# Side-chain swaps in an antibody Fv against a RelE/ParE family toxin

The target is a type II toxin-antitoxin system RelE/ParE family toxin from Parabacteroides. The site spans a helix near its N-terminus, neighbouring strands and its C-terminal stretch.

Target: MAYQVKWMPNAQSQRKEILYYGLQAFGLNAARKMRESIIHMADLLERNPYMGMQEPLLSHYTYTYRSFVFHANYKLVYRVDEATYTIIVVAIWDTRREPKSLANDIDL

Starting Fv: VH: QVQLQESGPGLVKPSETLSLTCSISGVSIDIFRWSWIRQSPGKGLEWIGYIYYSGNANYNPSLKSRLTISVDTSKNQFSLKITSVTAADTAVYYCASRYNFAFRALAYWGQGTPVTVSS VL: EIVLTQSPATLSVSPGGRASLSCRASQSISNFLSWYQQKPGQAPRLVIYGASNRITDISPRFSGSRSGTDFNLTISRMQSGDFAVYFCQQGYRLPLTFGQGTKLEIK

Structures and effects on binding are all computed, not measured. Numbering is sequential along each chain. Swaps and residues marked VH or VL belong to the binder, and all other residues to the target.

## 1. VL Arg93Trp

VL Arg93, in CDR-L3, forms a salt bridge with Glu98. The complex with tryptophan here is likely looser than the starting one. The indole packs on Glu98 but cannot pair with its charge, so either lost charge or added bulk could be responsible.

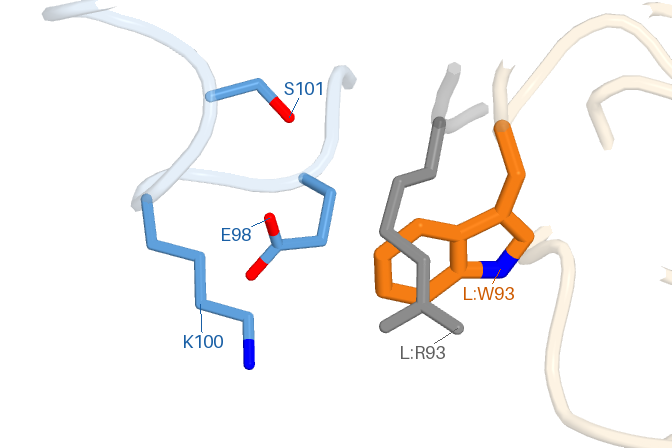
VL Arg93Trp near Glu98, with the old side chain gray, the new one orange and target residues blue. Only one of the repeated predictions is pictured each time, with dashes for its possible hydrogen bonds; some don't hold up in repeat predictions, and the text doesn't count them.

## 2. VH Phe101Arg

VH Phe101, in CDR-H3, fills a pocket lined by Gln14, Glu17, Ile18, Tyr74 and Ile92, and its backbone hydrogen-bonds to Glu17. For this variant, binding probably deteriorates sharply. No reliable pose emerges, plausibly because a largely hydrophobic pocket accommodates charge poorly.

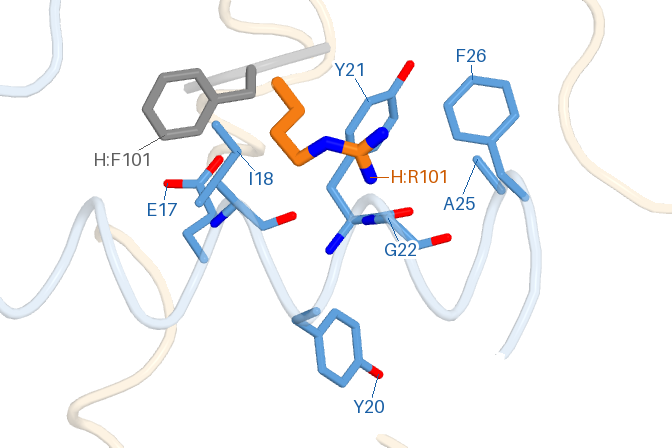
VH Phe101Arg laid onto the earlier pose, near Glu17, Ile18 and Tyr21.

## 3. VH Tyr99His

VH Tyr99 rests against Glu17 and Tyr20. The histidine form is predicted to grip the target more tightly, and becomes the best design so far. Histidine only grazes Glu17 and some contacts elsewhere disappear, leaving the gain unexplained.

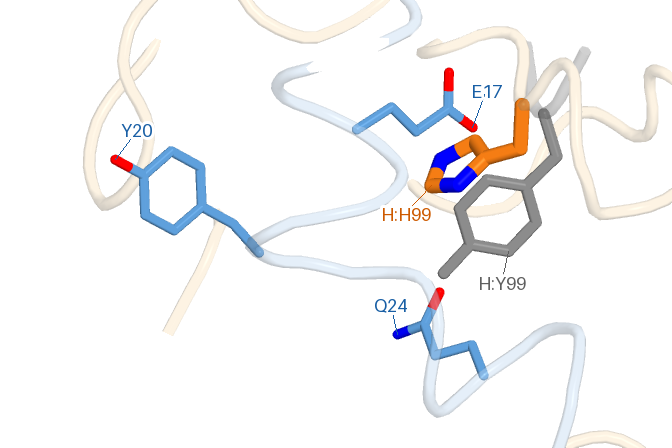
VH Tyr99His beside Glu17 and Tyr20.

## 4. VH Ala102Pro

VH Ala102 just brushes Ala25. The complex with proline is likely looser than with the best design so far. Proline packs on Phe26, while VH Tyr53 loses Ser13. A stiffer loop may seat the binder differently.

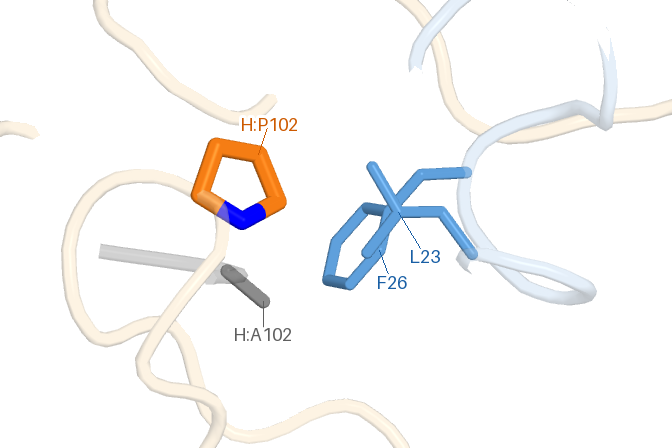
VH Ala102Pro near Leu23 and Phe26.

## 5. VH Asp30Phe, Tyr53His, Phe101Asn and Arg104Ser

VH Asp30 pairs with Lys16, VH Tyr53 covers Pro9 and Ser13, VH Phe101 fills the pocket, and VH Arg104 lies against the like-charged Arg97. For this variant, binding probably deteriorates greatly. The Lys16 salt bridge goes, histidine keeps only Pro9, and serine has no stable partner. Asparagine no longer reaches Tyr74 or Ile92, making an underfilled pocket one suspect among several.

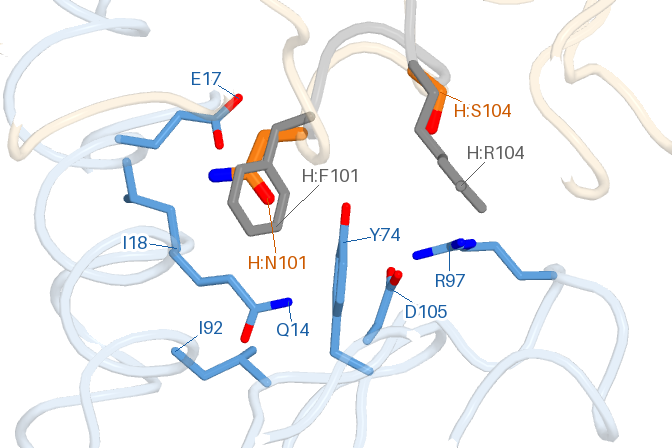
VH Phe101Asn and Arg104Ser with Ile18, Tyr74, Ile92 and Arg97.

## 6. VH Arg33Leu with VL Phe32Tyr, Tyr92Glu and Arg93Asn

VH Arg33 hydrogen-bonds to Asn10 and Ser13, while the VL residues cover the loop from Arg96 to Glu98. This form is expected to grip far less tightly. The pose shifts and leucine loses hold of the helix. VL Tyr32 bonds to Asp94, VL Glu92 pairs with Arg97, and VL Asn93 bonds to Ser101, but these polar contacts apparently cannot compensate.

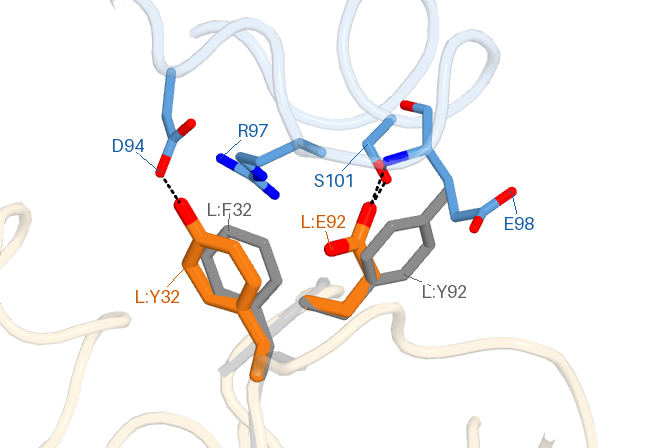
VL Tyr92Glu and Phe32Tyr near Asp94, Arg97 and Glu98, with the old binder laid onto the new pose.

## 7. VH Asn100Phe, Ala102Pro, Arg104Tyr and Ala105Lys

In CDR-H3, VH Asn100 bonds to Glu17 through its backbone, VH Ala102 brushes Ala25, VH Arg104 adjoins Arg97, and VH Ala105 has no steady contact. The new complex is likely tighter, and all four swaps carry forward.

The pose shifts and VH Phe100 enters the pocket, partly displacing VH Phe101. Proline packs on Tyr21, tyrosine hydrogen-bonds to Arg97, and lysine finds no lasting partner. Added packing and relief of charge repulsion may both help, though no swap can be credited individually. Proline was unfavorable alone, so its effect may depend on its neighbours.

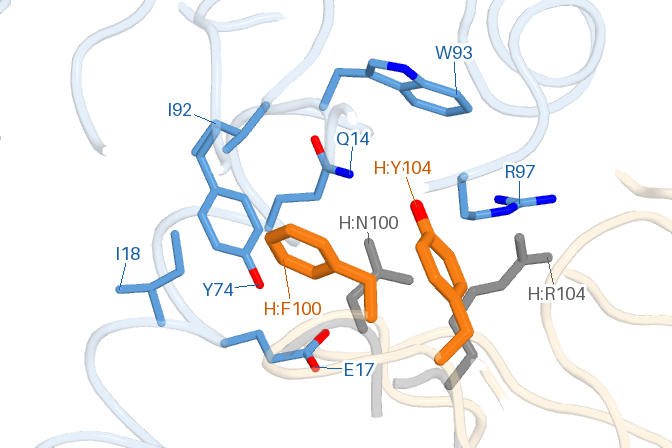
VH Asn100Phe and Arg104Tyr with Ile18, Tyr74, Ile92 and Arg97.

## 8. VH Ile31Leu, Phe32Val, Asn58Asp and Phe100Leu

VH Ile31 and VH Phe32 pack on Glu17 and Tyr20, the former also on Lys16. VH Asn58 grazes Asn104, and VH Phe100 occupies the pocket. For this variant, binding probably deteriorates severely. There is no dependable pose to interpret, though shrinking both aromatics may remove too much packing.

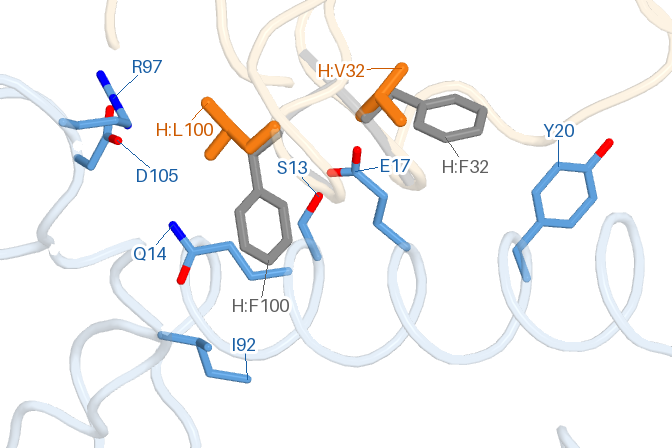
VH Phe100Leu and Phe32Val with Glu17, Tyr20 and Ile92.

## 9. VL Ser30Asn

VL Ser30, in CDR-L1, hardly reaches Arg96. The asparagine form is predicted to grip about as tightly, and is not kept. It gains a hydrogen bond to the Arg96 backbone, which may do little more than replace one to water.

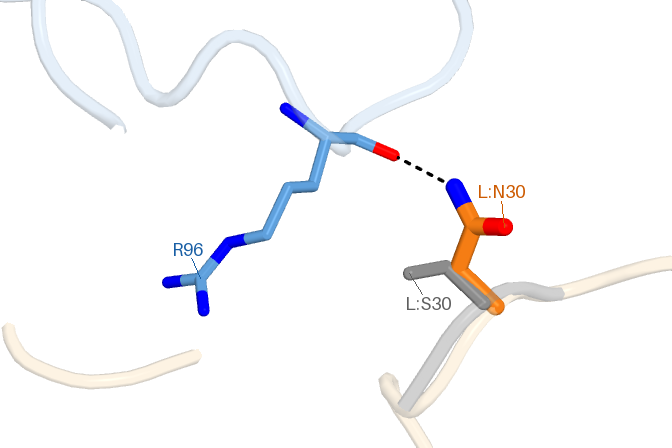
VL Ser30Asn beside Arg96.

## 10. VH Tyr53Ser

VH Tyr53, in CDR-H2, lies over Pro9 and Ser13. The complex with serine is likely looser. Serine makes no steady contact, and VH Tyr52 also leaves Pro9. Aromatic rings stack well on proline, which probably explains the cost.

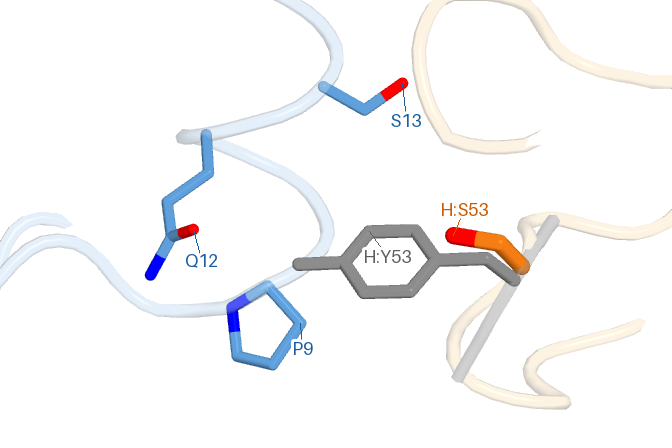
VH Tyr53Ser near Pro9, Gln12 and Ser13.

## 11. VH Phe100Gly

VH Phe100 packs in the pocket and bonds to Glu17 through its backbone. For the glycine variant, binding probably deteriorates sharply. Only the backbone bond survives at this position. Since asparagine served here earlier, the loss may reflect a floppier loop as well as the missing ring.

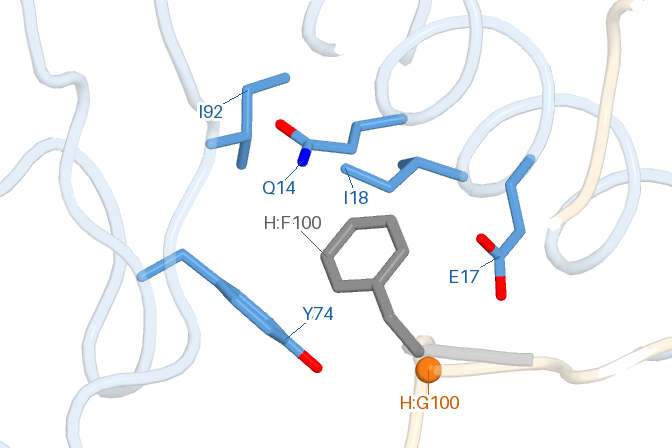
VH Phe100Gly with Gln14, Glu17, Ile18, Tyr74 and Ile92.

## 12. VL Arg93Ser

VL Arg93 still pairs with Glu98. The serine form is expected to grip about as tightly, and arginine stays. Serine touches Glu98 without a salt bridge, suggesting that the charge is dispensable and that tryptophan's trouble was more likely bulk.

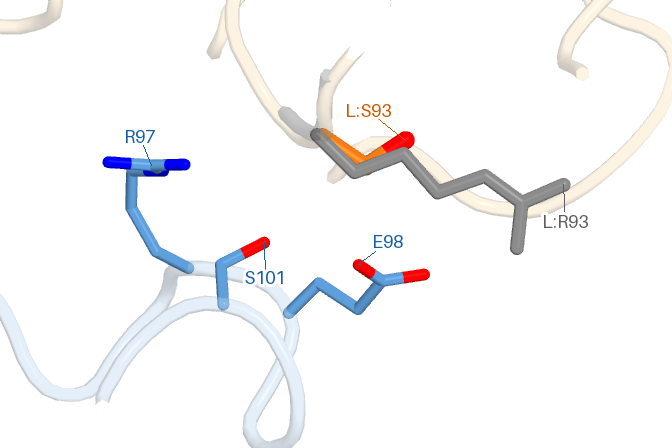
VL Arg93Ser near Arg97, Glu98 and Ser101.

## 13. VH Phe32Trp and Phe101Thr with VL Tyr92Ile and Leu94Ile

VH Phe32 packs on Glu17 and Tyr20, and VH Phe101 on Ile18, Tyr21 and Tyr74. VL Tyr92 covers Arg97 and Glu98, while VL Leu94 skims Arg97 and Asp105. The resulting complex is likely much looser. Tryptophan keeps the old contacts, but both isoleucines lose Arg97. Threonine hydrogen-bonds to Tyr74, Asp94 and Arg96, perhaps a poor trade for aromatic packing, though its share of the loss is unknown.

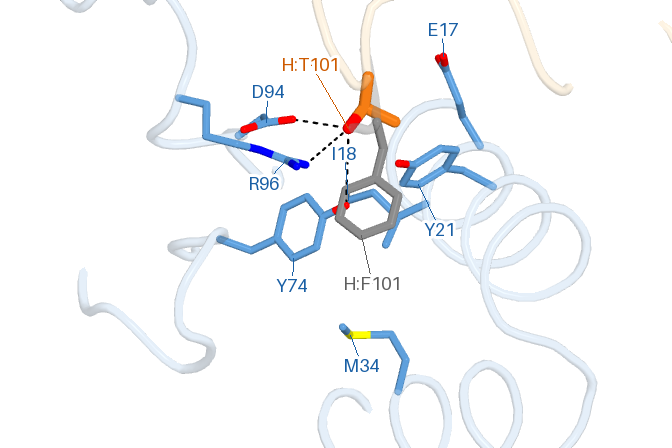
VH Phe101Thr with Ile18, Tyr74, Asp94 and Arg96.

## 14. VH Phe103Tyr

VH Phe103 rests on Arg96. For the tyrosine variant, binding probably persists unchanged, so phenylalanine remains. Tyrosine keeps the packing and adds a hydrogen bond to Arg96, suggesting that the hydroxyl contributes little.

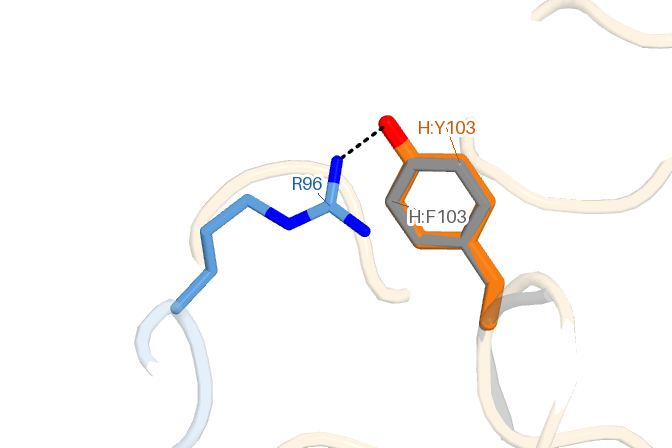
VH Phe103Tyr against Arg96.

## 15. VH Tyr104Asp

VH Tyr104 packs on and hydrogen-bonds to Arg97. The aspartate form is predicted to grip more tightly, and becomes the best design so far. Aspartate barely meets Arg97, so any benefit from its negative charge would be longer-range. The interface also rearranges: VH Arg33 gains a salt bridge to Glu17, and VH Phe101 retakes the pocket.

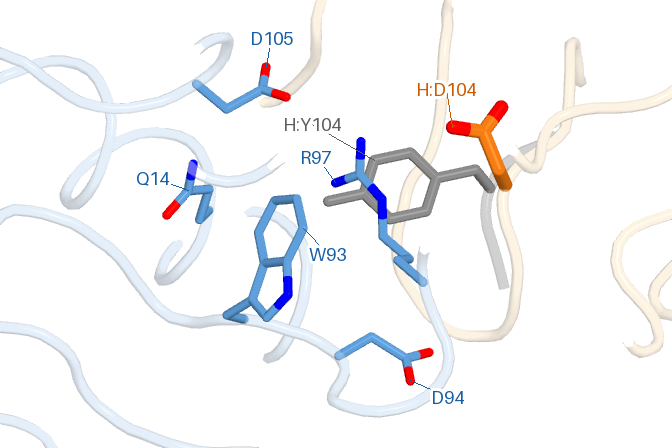
VH Tyr104Asp near Asp94, Arg97 and Asp105.

## 16. VH Tyr53Ser and Phe101Leu with VL Ser30Arg and Tyr49Val

VH Tyr53 contacts Pro9, Gln12 and Ser13, and VH Phe101 fills the pocket. VL Ser30 grazes Arg96, and the framework residue VL Tyr49 grazes Tyr21. This complex is likely looser. Arginine engages Arg96, but serine and valine have no stable contacts, and leucine keeps Ile18 and Tyr74 while missing Gln14 and Ile92. Tyr53Ser was unfavorable alone and could account for much of the loss.

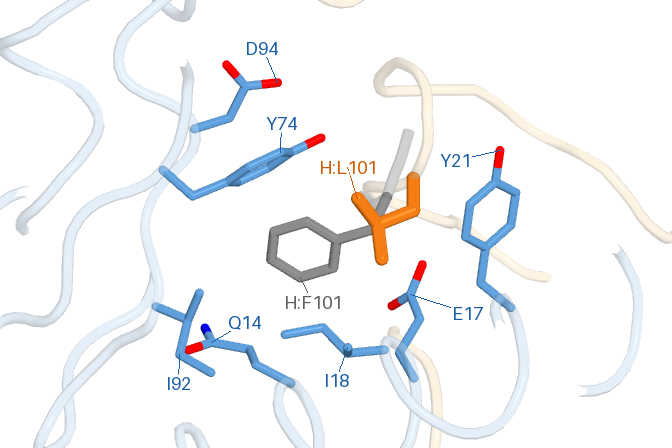
VH Phe101Leu with Gln14, Ile18, Tyr74 and Ile92.

## The resulting design

The best design overall is variant 15, predicted to bind far better than the start, with a confidently modelled interface. It carries VH Tyr99His, Asn100Phe, Ala102Pro, Arg104Asp and Ala105Lys, all in CDR-H3.

Final Fv: VH: QVQLQESGPGLVKPSETLSLTCSISGVSIDIFRWSWIRQSPGKGLEWIGYIYYSGNANYNPSLKSRLTISVDTSKNQFSLKITSVTAADTAVYYCASRHFFPFDKLAYWGQGTPVTVSS VL: EIVLTQSPATLSVSPGGRASLSCRASQSISNFLSWYQQKPGQAPRLVIYGASNRITDISPRFSGSRSGTDFNLTISRMQSGDFAVYFCQQGYRLPLTFGQGTKLEIK

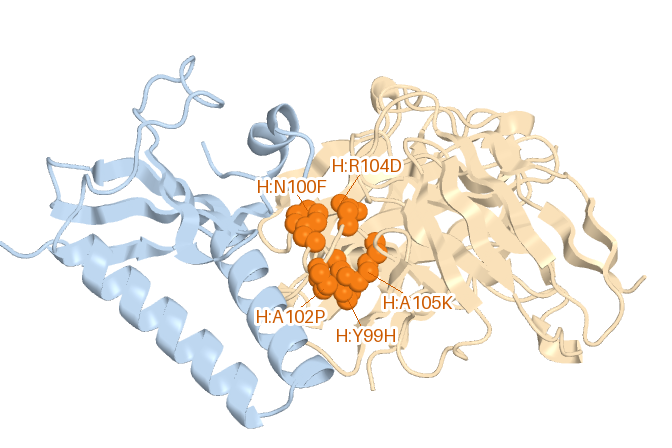
The final complex, with the target pale blue, the binder pale orange and side chains that differ from the start as orange spheres.

## What this target wants

Above all, the predictions favor an aromatic ring in the pocket formed by Gln14, Glu17, Ile18, Tyr74 and Ile92. VH Phe101 supplies it in the final design, while VH Phe100 packs on Arg97 and Asp105, and both backbones bond to Glu17.

Along the helix, they favor a ring at VH 53 over Pro9. VH Asp30, Ile31, Phe32 and Arg33 also hold this face, though none was tested alone. The Arg96 to Glu98 loop is covered by the aromatics VH Phe103, VL Phe32 and VL Tyr92, with tyrosine equally acceptable at VH 103. Nearby, aspartate is preferred to tyrosine at VH 104, and histidine is preferred to tyrosine at VH 99.

The predictions argue against arginine at VH 101, glycine at VH 100, serine at VH 53 and tryptophan at VL 93. Extra hydrogen bonds to Arg96 bring no clear predicted gain.